Q: What is the target, and where does the binder sit?

A: It is a PRD domain-containing protein from Vagococcus acidifermentans. The modelled site spans a partly hydrophobic helical surface and the loops beside it.

Q: Here is the target sequence: MISNERRGIVDVHTQKAEILTNSPDREALEKTMSFIDGLLSEKDIKPTPVQYVVMMNHVNEMIKRSITQDRLPEFDLEMFADVSEESLGMAMQVVECIGKLSEEEGYLLSIHFETAKNN

The starting binder is this nanobody: EVQLVESGGGLVQAGGSLRLFCAASGFSLGFFNVAWLRQAPGKRREWVALIAIFGLTTYADSVKDRFTISRDNAKNTVSLQMNSLKPEDTAIYFCARIDFDFRKLWGQGTQVTVSS

The predicted pose of the binder on its target:
């Protein structure tokens, strides 16, 4: 978890190490990120280093919610109508990979794939 | 301390405009997805608009073409320009950083009241 940002400067190497160290389930996070790496490679999607770290942090929060069962609020799925089916499909596969998550998690995660796809 | 503070709400006549602001301290908004949500009395909290990392925007159909979400990295703010306001837009408006448990990052919100 990023607990303190200094002047808006982000060292992605240090951030990745902190996320892994502080994860409640490092093995699940590493497995899920490996799965994501495969999806990205298959679609030739290349997130920037910052985009990747932000997505990794989000995945770690999803793992926390999978463990605690603290579900996201319901929201209007039409809000995500501009996210491509491809990006949503990738995100739903990640939700299934983690397990015990609501579909809202897929819609939120899909924004990371959609953003990276448009690089 | 990591904090989001909403401002800019008020009372406005139907057809009028308001601009809401979400100011962050302790972190840079430019590295996160930020959403506006709203909650009318007796209703569930609903999504209004999202600005994703690096600029992708999405809107609820009920506000599309009337509301515009934008980010000002120099001021570390996200804003919501609300035009052609309707009485059904009356709600408390909240901003949230999406990739956390945003219930912990939400402030008191800012009240928008649209009179007919």
């Amino acid at each position: 978890m990023i607990s303190n940002e200094r002047r808006g400067i982000v060292d992605v190497h240090t951030q990745k190490a902190e996320i892994l160290t502080n994860s409640p389930d490092r093995e699940a996070l590493e497995k899920t990120m490996s799965f994501i790496d495969g999806l990205l490679s298959e679609k030739d999607i290349k997130p920037t280093p910052v985009q990747y770290v932000v997505m990794m942090n989000h995945v770690n929060e999803m793992i926390k919610r999978s463990i605690t069962q603290d579900r996201l609020p319901e929201f209007d799925l039409e809000m995500f109508a501009d996210v491509s089916e491809e990006s949503l499909g990738m995100a739903m596969q990640v939700v299934e990979c983690i397990g015990k998550l609501s579909e809202e998690e897929g819609y939120l995660l899909s924004i990371h794939f959609e953003t990276a796809k448009n690089n | 301390e990591v904090q989001l503070v909403e401002s800019g709400g008020g009372l406005v006549q139907a057809g009028g405009s308001l601009r809401l602001f979400c100011a962050a301290s302790g972190f840079s908004l430019g590295f996160f997805n930020v959403a506006w949500l709203r909650q009318a009395p007796g209703k569930r909290r609903e999504w209004v608009a999202l600005i994703a990392i690096f600029g992708l925007t999405t809107y609820a159909d009920s506000v599309k073409d009337r509301f515009t979400i934008s980010r000002d990295n120099a001021k570390n703010t996200v804003s919501l320009q609300m035009n052609s306001l309707k009485p059904e837009d009356t709600a408390i408006y909240f901003c949230a950083r999406i990739d956390f448990d945003f219930r912990k990052l939400w402030g008191q919100g800012t009240q928008v009241t649209v009179s007919s």

How are edits judged?

A: Structures and outcomes alike come from computation, not measurement. Each candidate is compared with its parent, the best design so far. Residues are numbered sequentially along each chain, without an antibody scheme.

Q: What happens to affinity when G26S and F32R are introduced into CDR1?

A: Predicted affinity falls. In the parent, Gly26 only grazes target Asn4, and Phe32 has no consistent partner. The candidate cannot be placed reliably on the target, so contacts do not explain the loss. The parent stays.

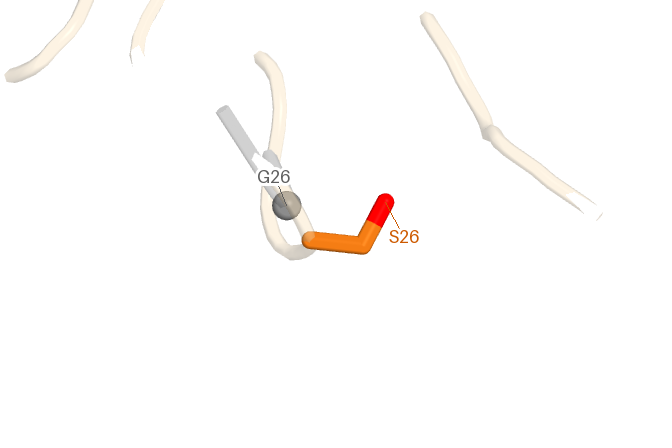
The binder's G26S edit, with no target residue near enough to draw; close-ups show old side chains in gray, new ones in orange and target residues in blue. In every panel, a dashed line is a polar contact in that particular model; the text follows the consensus of the predictions, so the two can differ.

Q: Would a candidate with G26R, I53E and D99N, one in each CDR, bind less well than the parent?

A: Yes, less well, by prediction. The parent's Ile53 rests against target Val54, while its Gly26 and Asp99 brush target Asn4 and His58. No dependable binding mode emerges for the candidate. Putting a charged glutamate against valine is a plausible cost, though the edits are not separated.

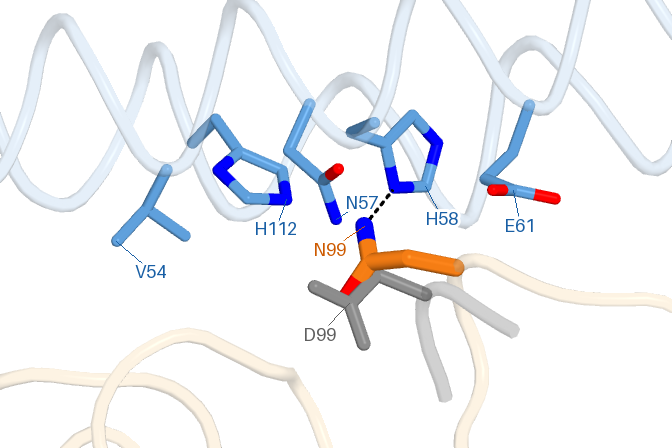
D99N near target Asn57, His58 and Glu61.

Q: Does the binder lose affinity with F54L in CDR2 and D99N in CDR3?

A: Yes, a loss is predicted, and the placement becomes uncertain. Binder Phe54 lies against target Val50, Gln51 and Thr115, a surface that the smaller leucine may cover poorly. Removing the charge of binder Asp99 beside target His58 could also matter.

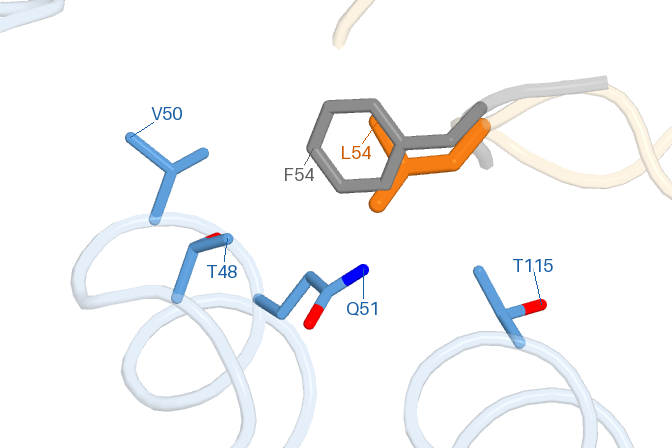
F54L beside target Val50, Gln51 and Thr115.

Q: How do I53W and T57I in CDR2, with D101T in CDR3, affect the favourability of binding?

A: It goes down in the prediction, with no clear docking. The parent's Thr57 only skims target Asp82, and its Asp101 has no regular contact. Tryptophan may be too bulky where binder Ile53 meets target Val54, but that is an inference.

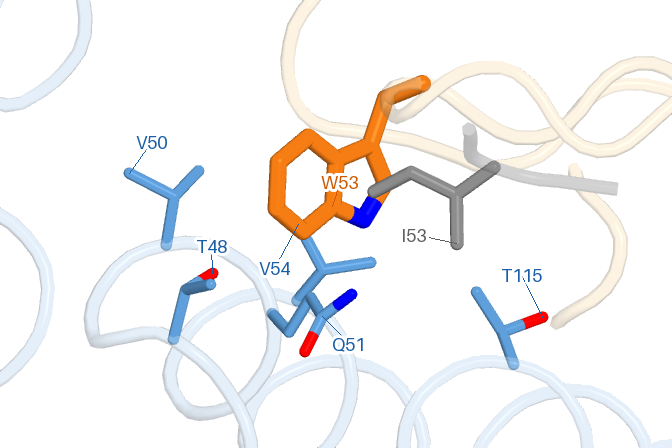
I53W near target Val50, Gln51 and Val54.

Q: Is the version with D101S and F102G in CDR3 a better binder than the parent?

A: No, it is predicted to be poorer, and its position is unresolved. Binder Phe102 lies against target Pro73, a favourable pairing of aromatic and proline rings. Glycine removes the side chain and may also loosen the loop.

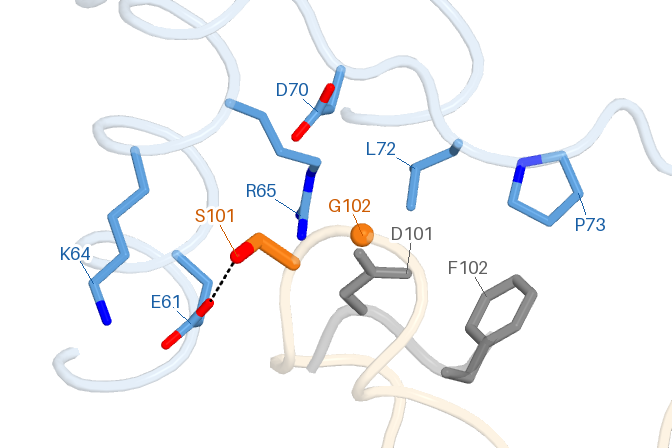
D101S and F102G near target Glu61, Arg65 and Pro73.

Q: Might F31W, T58N and D101S, one in each CDR, be expected to make binding poorer?

A: No, it should bind better, and this candidate becomes the parent. Binder Phe31 touches target Val10 and Val50; the larger Trp31 keeps Val50 and trades Val10 for Gly8 and Ile9. Binder Thr58 touches target Asp82 and hydrogen-bonds to the Met79 backbone, whereas Asn58 bonds to the backbone of both Glu78 and Met79. Binder Ser101 lightly meets target Glu61, Arg65 and Pro73. The nanobody also shifts, bringing its Phe100 onto target Val54 and its Phe102 onto target Leu108, so no single edit can take the credit.

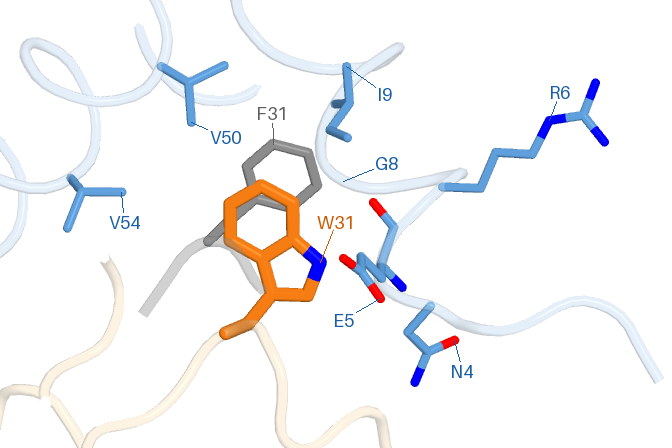
F31W among target Gly8, Ile9 and Val50.

Q: What happens to affinity with L50I and F54L in CDR2 and F102Y in CDR3?

A: Predicted affinity falls sharply. In the parent, Leu50 sits on target Met79 and Phe80, Phe54 on target Val50, Gln51, Val54 and Thr115, and Phe102 on target His58, Pro73 and Leu108. The candidate has no trustworthy placement. These edits are conservative, which suggests that exact shape matters somewhere among these contacts.

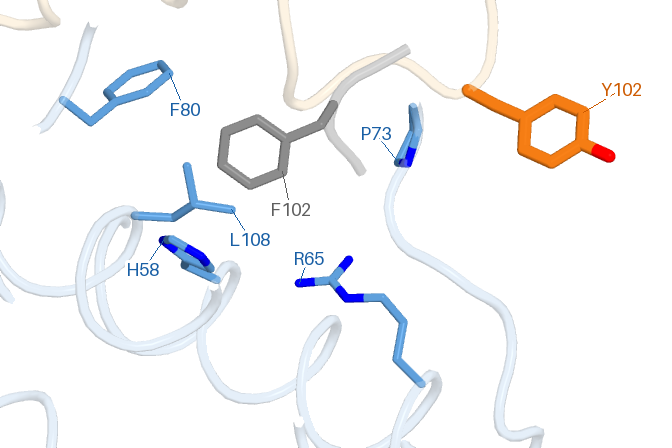
F102Y, laid onto the parent's pose, near target His58, Pro73 and Leu108.

Q: Would the W31F and F54Y candidate bind less well than the parent?

A: Yes, far less well, as modelled, with no settled binding mode. Binder Trp31 and Phe54 both lean on target Val50. Shrinking one ring and adding a polar hydroxyl to the other may disturb this shared hydrophobic patch.

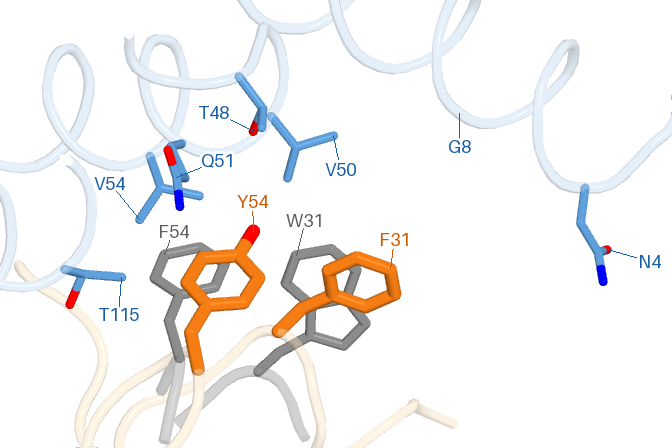
F54Y and W31F around target Val50, Gln51 and Val54.

Q: Does the binder lose affinity with N58G, F100S and S101R?

A: Yes, a large loss is predicted, and the new contacts are uncertain. Glycine lacks the amide that bonds to the target's Glu78 and Met79 backbone, and serine lacks the ring that covers target Val54, Asn57 and Glu61. Arginine adds bulk and positive charge near target Arg65. Any of these could contribute.

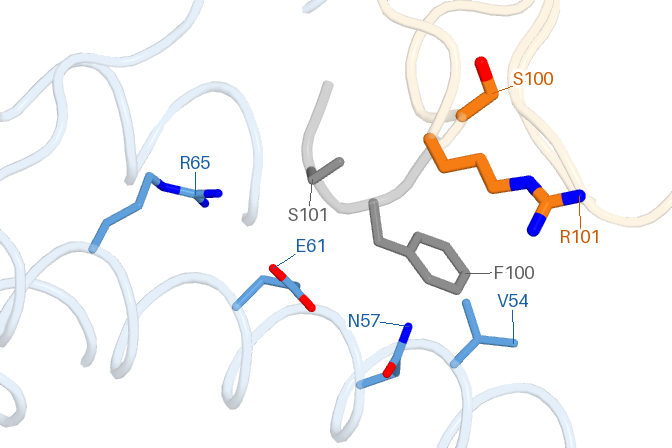
F100S and S101R, laid onto the parent's pose, near target Val54, Glu61 and Arg65.

Q: How is the favourability of binding affected by T57L, F102Y and, also in CDR3, K104R?

A: It is essentially unaffected in the prediction, so the parent stays. Binder Tyr102 keeps target Pro73 and Leu108 while exchanging His58 for Leu72 and Phe75. Binder Leu57 and Arg104 make only glancing contacts. Elsewhere, binder Ile98 gains target Met79 and binder Trp31 loses target Ile9. Tyrosine seems tolerated here, which points to L50I or F54L in the earlier steep fall.

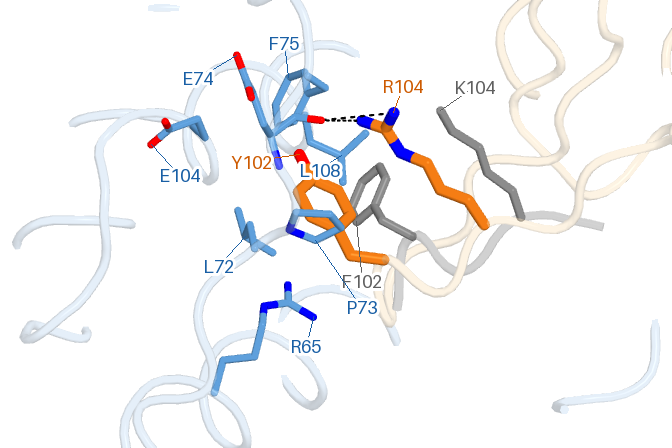
F102Y and K104R beside target Leu72, Pro73, Glu74 and Phe75.

Q: Is the L50T and F100L version a better binder than the parent?

A: No, it is predicted to be much poorer, and it finds no convincing fit. Threonine is smaller and more polar than the leucine facing target Met79 and Phe80. Leucine, in turn, lacks the flat face that binder Phe100 offers target Val54, Asn57 and Glu61. Both edits probably loosen the packing.

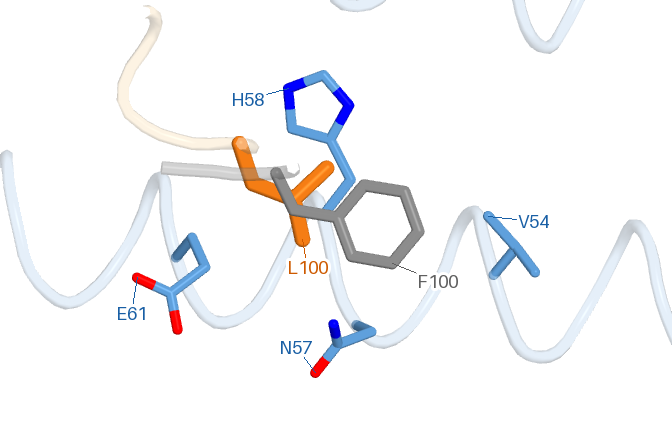
F100L near target Val54, Asn57, His58 and Glu61.

Q: Might N33H and A35P in CDR1 be expected to weaken binding?

A: No, better binding is expected, and both edits carry forward. Binder Asn33 scarcely reaches target Phe80, whereas His33 lies against it, plausibly because a ring suits an aromatic neighbour. Binder Pro35, like the alanine, only brushes target Met79, so contacts reveal no role for it. Binder Trp31 swaps target Ile9 for Val54, and framework Trp47 loses a hydrogen bond to target Asp76.

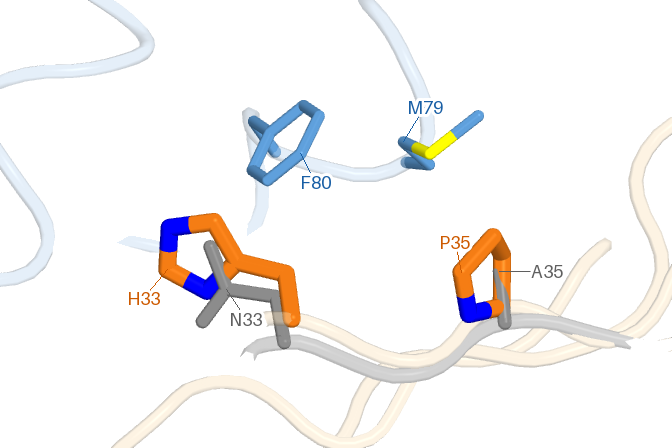
N33H and A35P beside target Met79 and Phe80.

Q: What happens to affinity when W31F, H33L and F100D are introduced?

A: Computed affinity drops steeply. Binder Asp100 gains a hydrogen bond to target Asn57, but gives up the ring's contacts with Val54 and His112 and sits close to the similarly charged Glu61. Repulsion and lost packing are likely costs. Binder Phe31 loses target Val50, while binder Leu33 still meets target Phe80. New contacts elsewhere, including a hydrogen bond from binder Ser101 to target Arg65, evidently do not compensate.

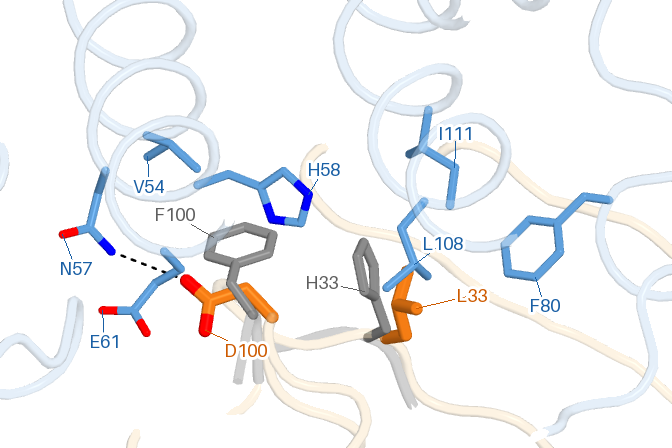
F100D and H33L with target Asn57, His58, Glu61 and Phe80.

Q: Would the W31F and L50F candidate bind less well than the parent?

A: Yes, weaker binding is predicted. Binder Trp31 covers target Val50 and Val54, but Phe31 holds no lasting contact. Binder Phe50 keeps target Met79 and Phe80 and adds Ile111, yet binder His33 and Leu56 lose their hold on target Phe80 and Ile111, respectively. The larger ring may simply displace its neighbours.

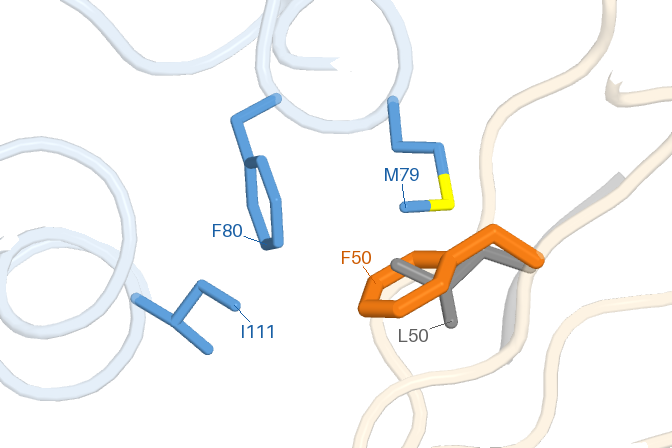
L50F against target Met79, Phe80 and Ile111.

Q: Does the binder lose affinity with A52L in CDR2, F100Y and K104D?

A: Yes, predicted affinity is greatly reduced, with no reliable docking. The parent's Phe100 nestles among target Val54, His58, Glu61 and His112, where an extra hydroxyl may not fit. Its Ala52 is just within reach of target Ile111, so leucine could crowd that spot, and K104D puts a negative charge near target Glu74.

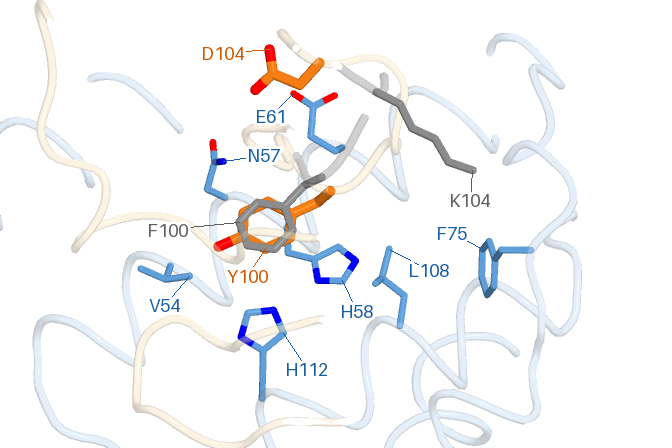
F100Y and K104D with target His58, Glu61, Phe75 and His112.

Q: How do I98L and F102Y in CDR3 affect the favourability of binding?

A: It goes up in the prediction, making this the new parent. Binder Ile98 only skims target Met79 and Phe80, while Leu98, branching farther from the backbone, settles onto Phe80. Binder Tyr102 keeps target Leu72, Pro73 and Leu108 and adds His58 and Phe80. Binder Trp31 also reaches target Asn4, and binder Lys104 hydrogen-bonds to the target's Glu74 backbone. Enclosing Phe80 more fully may explain the gain, though neither edit is isolated.

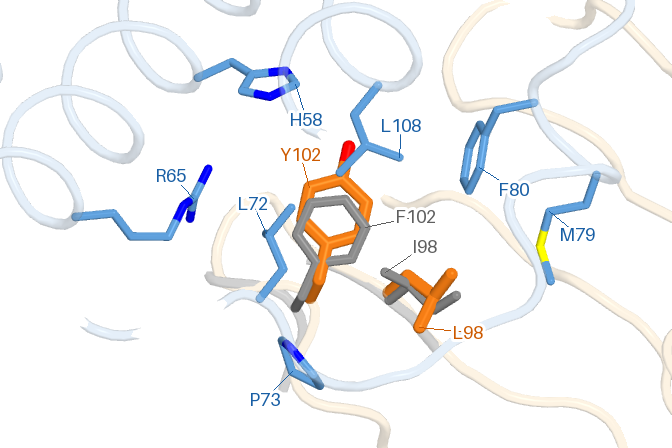
F102Y and I98L around target His58, Pro73, Phe80 and Leu108.

Q: Is the version with F54Y, F100L and Y102R a better binder than the parent?

A: No, it is far poorer, as computed. Binder Leu100 loses the phenylalanine's broad contact with the target, and Arg102 retains only a faint touch on target Pro73. The nanobody shifts, its Tyr54 hydrogen-bonding to target His112 and the Gln51 backbone, and its His33 meeting target Leu108 and Ile111. These gains apparently cannot replace the aromatic packing of CDR3.

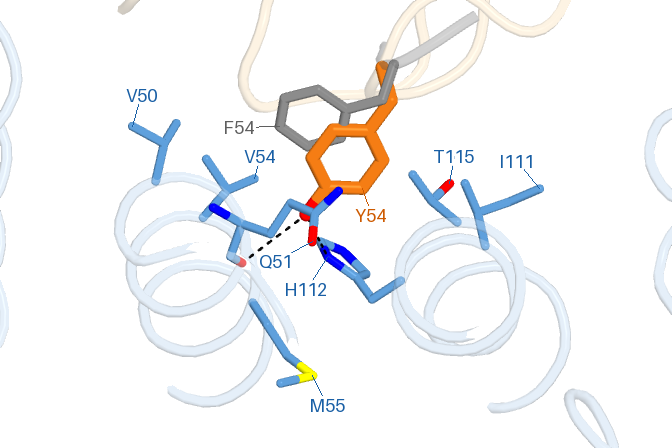
F54Y among target Gln51, Val54, His112 and Thr115.

Q: Might the N58L and Y102L candidate be expected to bind more poorly?

A: Yes, much poorer binding is expected. Binder Leu58 reaches target Phe80 and Ile111 but cannot make asparagine's hydrogen bonds to the Glu78 and Met79 backbone. Binder Leu102 meets target Arg65 and Leu72, abandoning His58, Pro73, Phe80 and Leu108. The binder's Trp31, His33 and Trp47 lose contacts too. Hydrophobicity alone seems insufficient here.

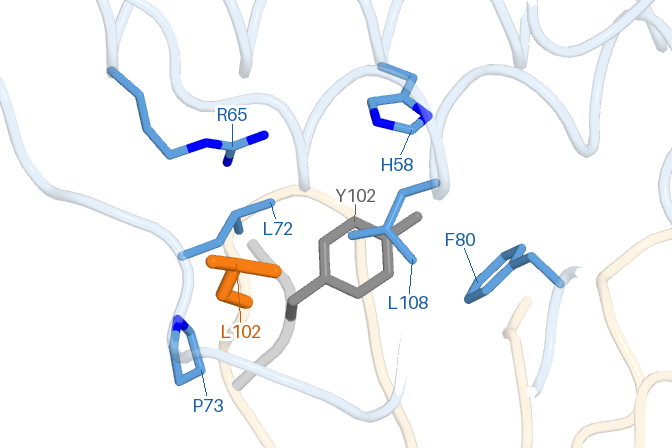
Y102L near target Arg65, Leu72, Pro73 and Phe80.

Q: Which design is best overall?

A: It is the one carrying F31W, N33H, A35P, T58N, I98L, D101S and F102Y. It has a confidently modelled interface and is predicted to bind far better than the start.

Its sequence is: EVQLVESGGGLVQAGGSLRLFCAASGFSLGWFHVPWLRQAPGKRREWVALIAIFGLTNYADSVKDRFTISRDNAKNTVSLQMNSLKPEDTAIYFCARLDFSYRKLWGQGTQVTVSS

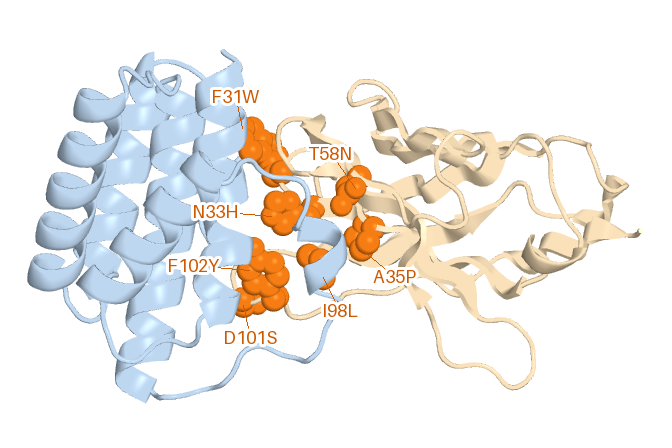
The final complex, with the target pale blue, the binder pale orange and side chains that differ from the start as orange spheres.

Q: What does this target want from a binder?

A: The predictions favor aromatic rings against the target's helices: binder Trp31 and Phe54 over target Val50 and Val54, supported by binder Ile53, and binder Phe100 among target Val54, His58, Glu61 and His112. Binder position 102 suits phenylalanine or tyrosine, spanning target Pro73 and Leu108.

Around the target's Met79 and Phe80 loop, they favor closely fitted side chains from the binder's His33, Trp47, Leu50 and Leu98, with its polar Asn58 bonding to the loop's backbone.

They disfavor candidates that shrink binder Trp31, replace its Leu50, Ile53, Phe54 or Phe100, remove the ring at 102, or bring an acid close to target Glu61. Because the edits all come in combinations, these preferences are inferences, best supported where different candidates agree, as at binder positions 54 and 100.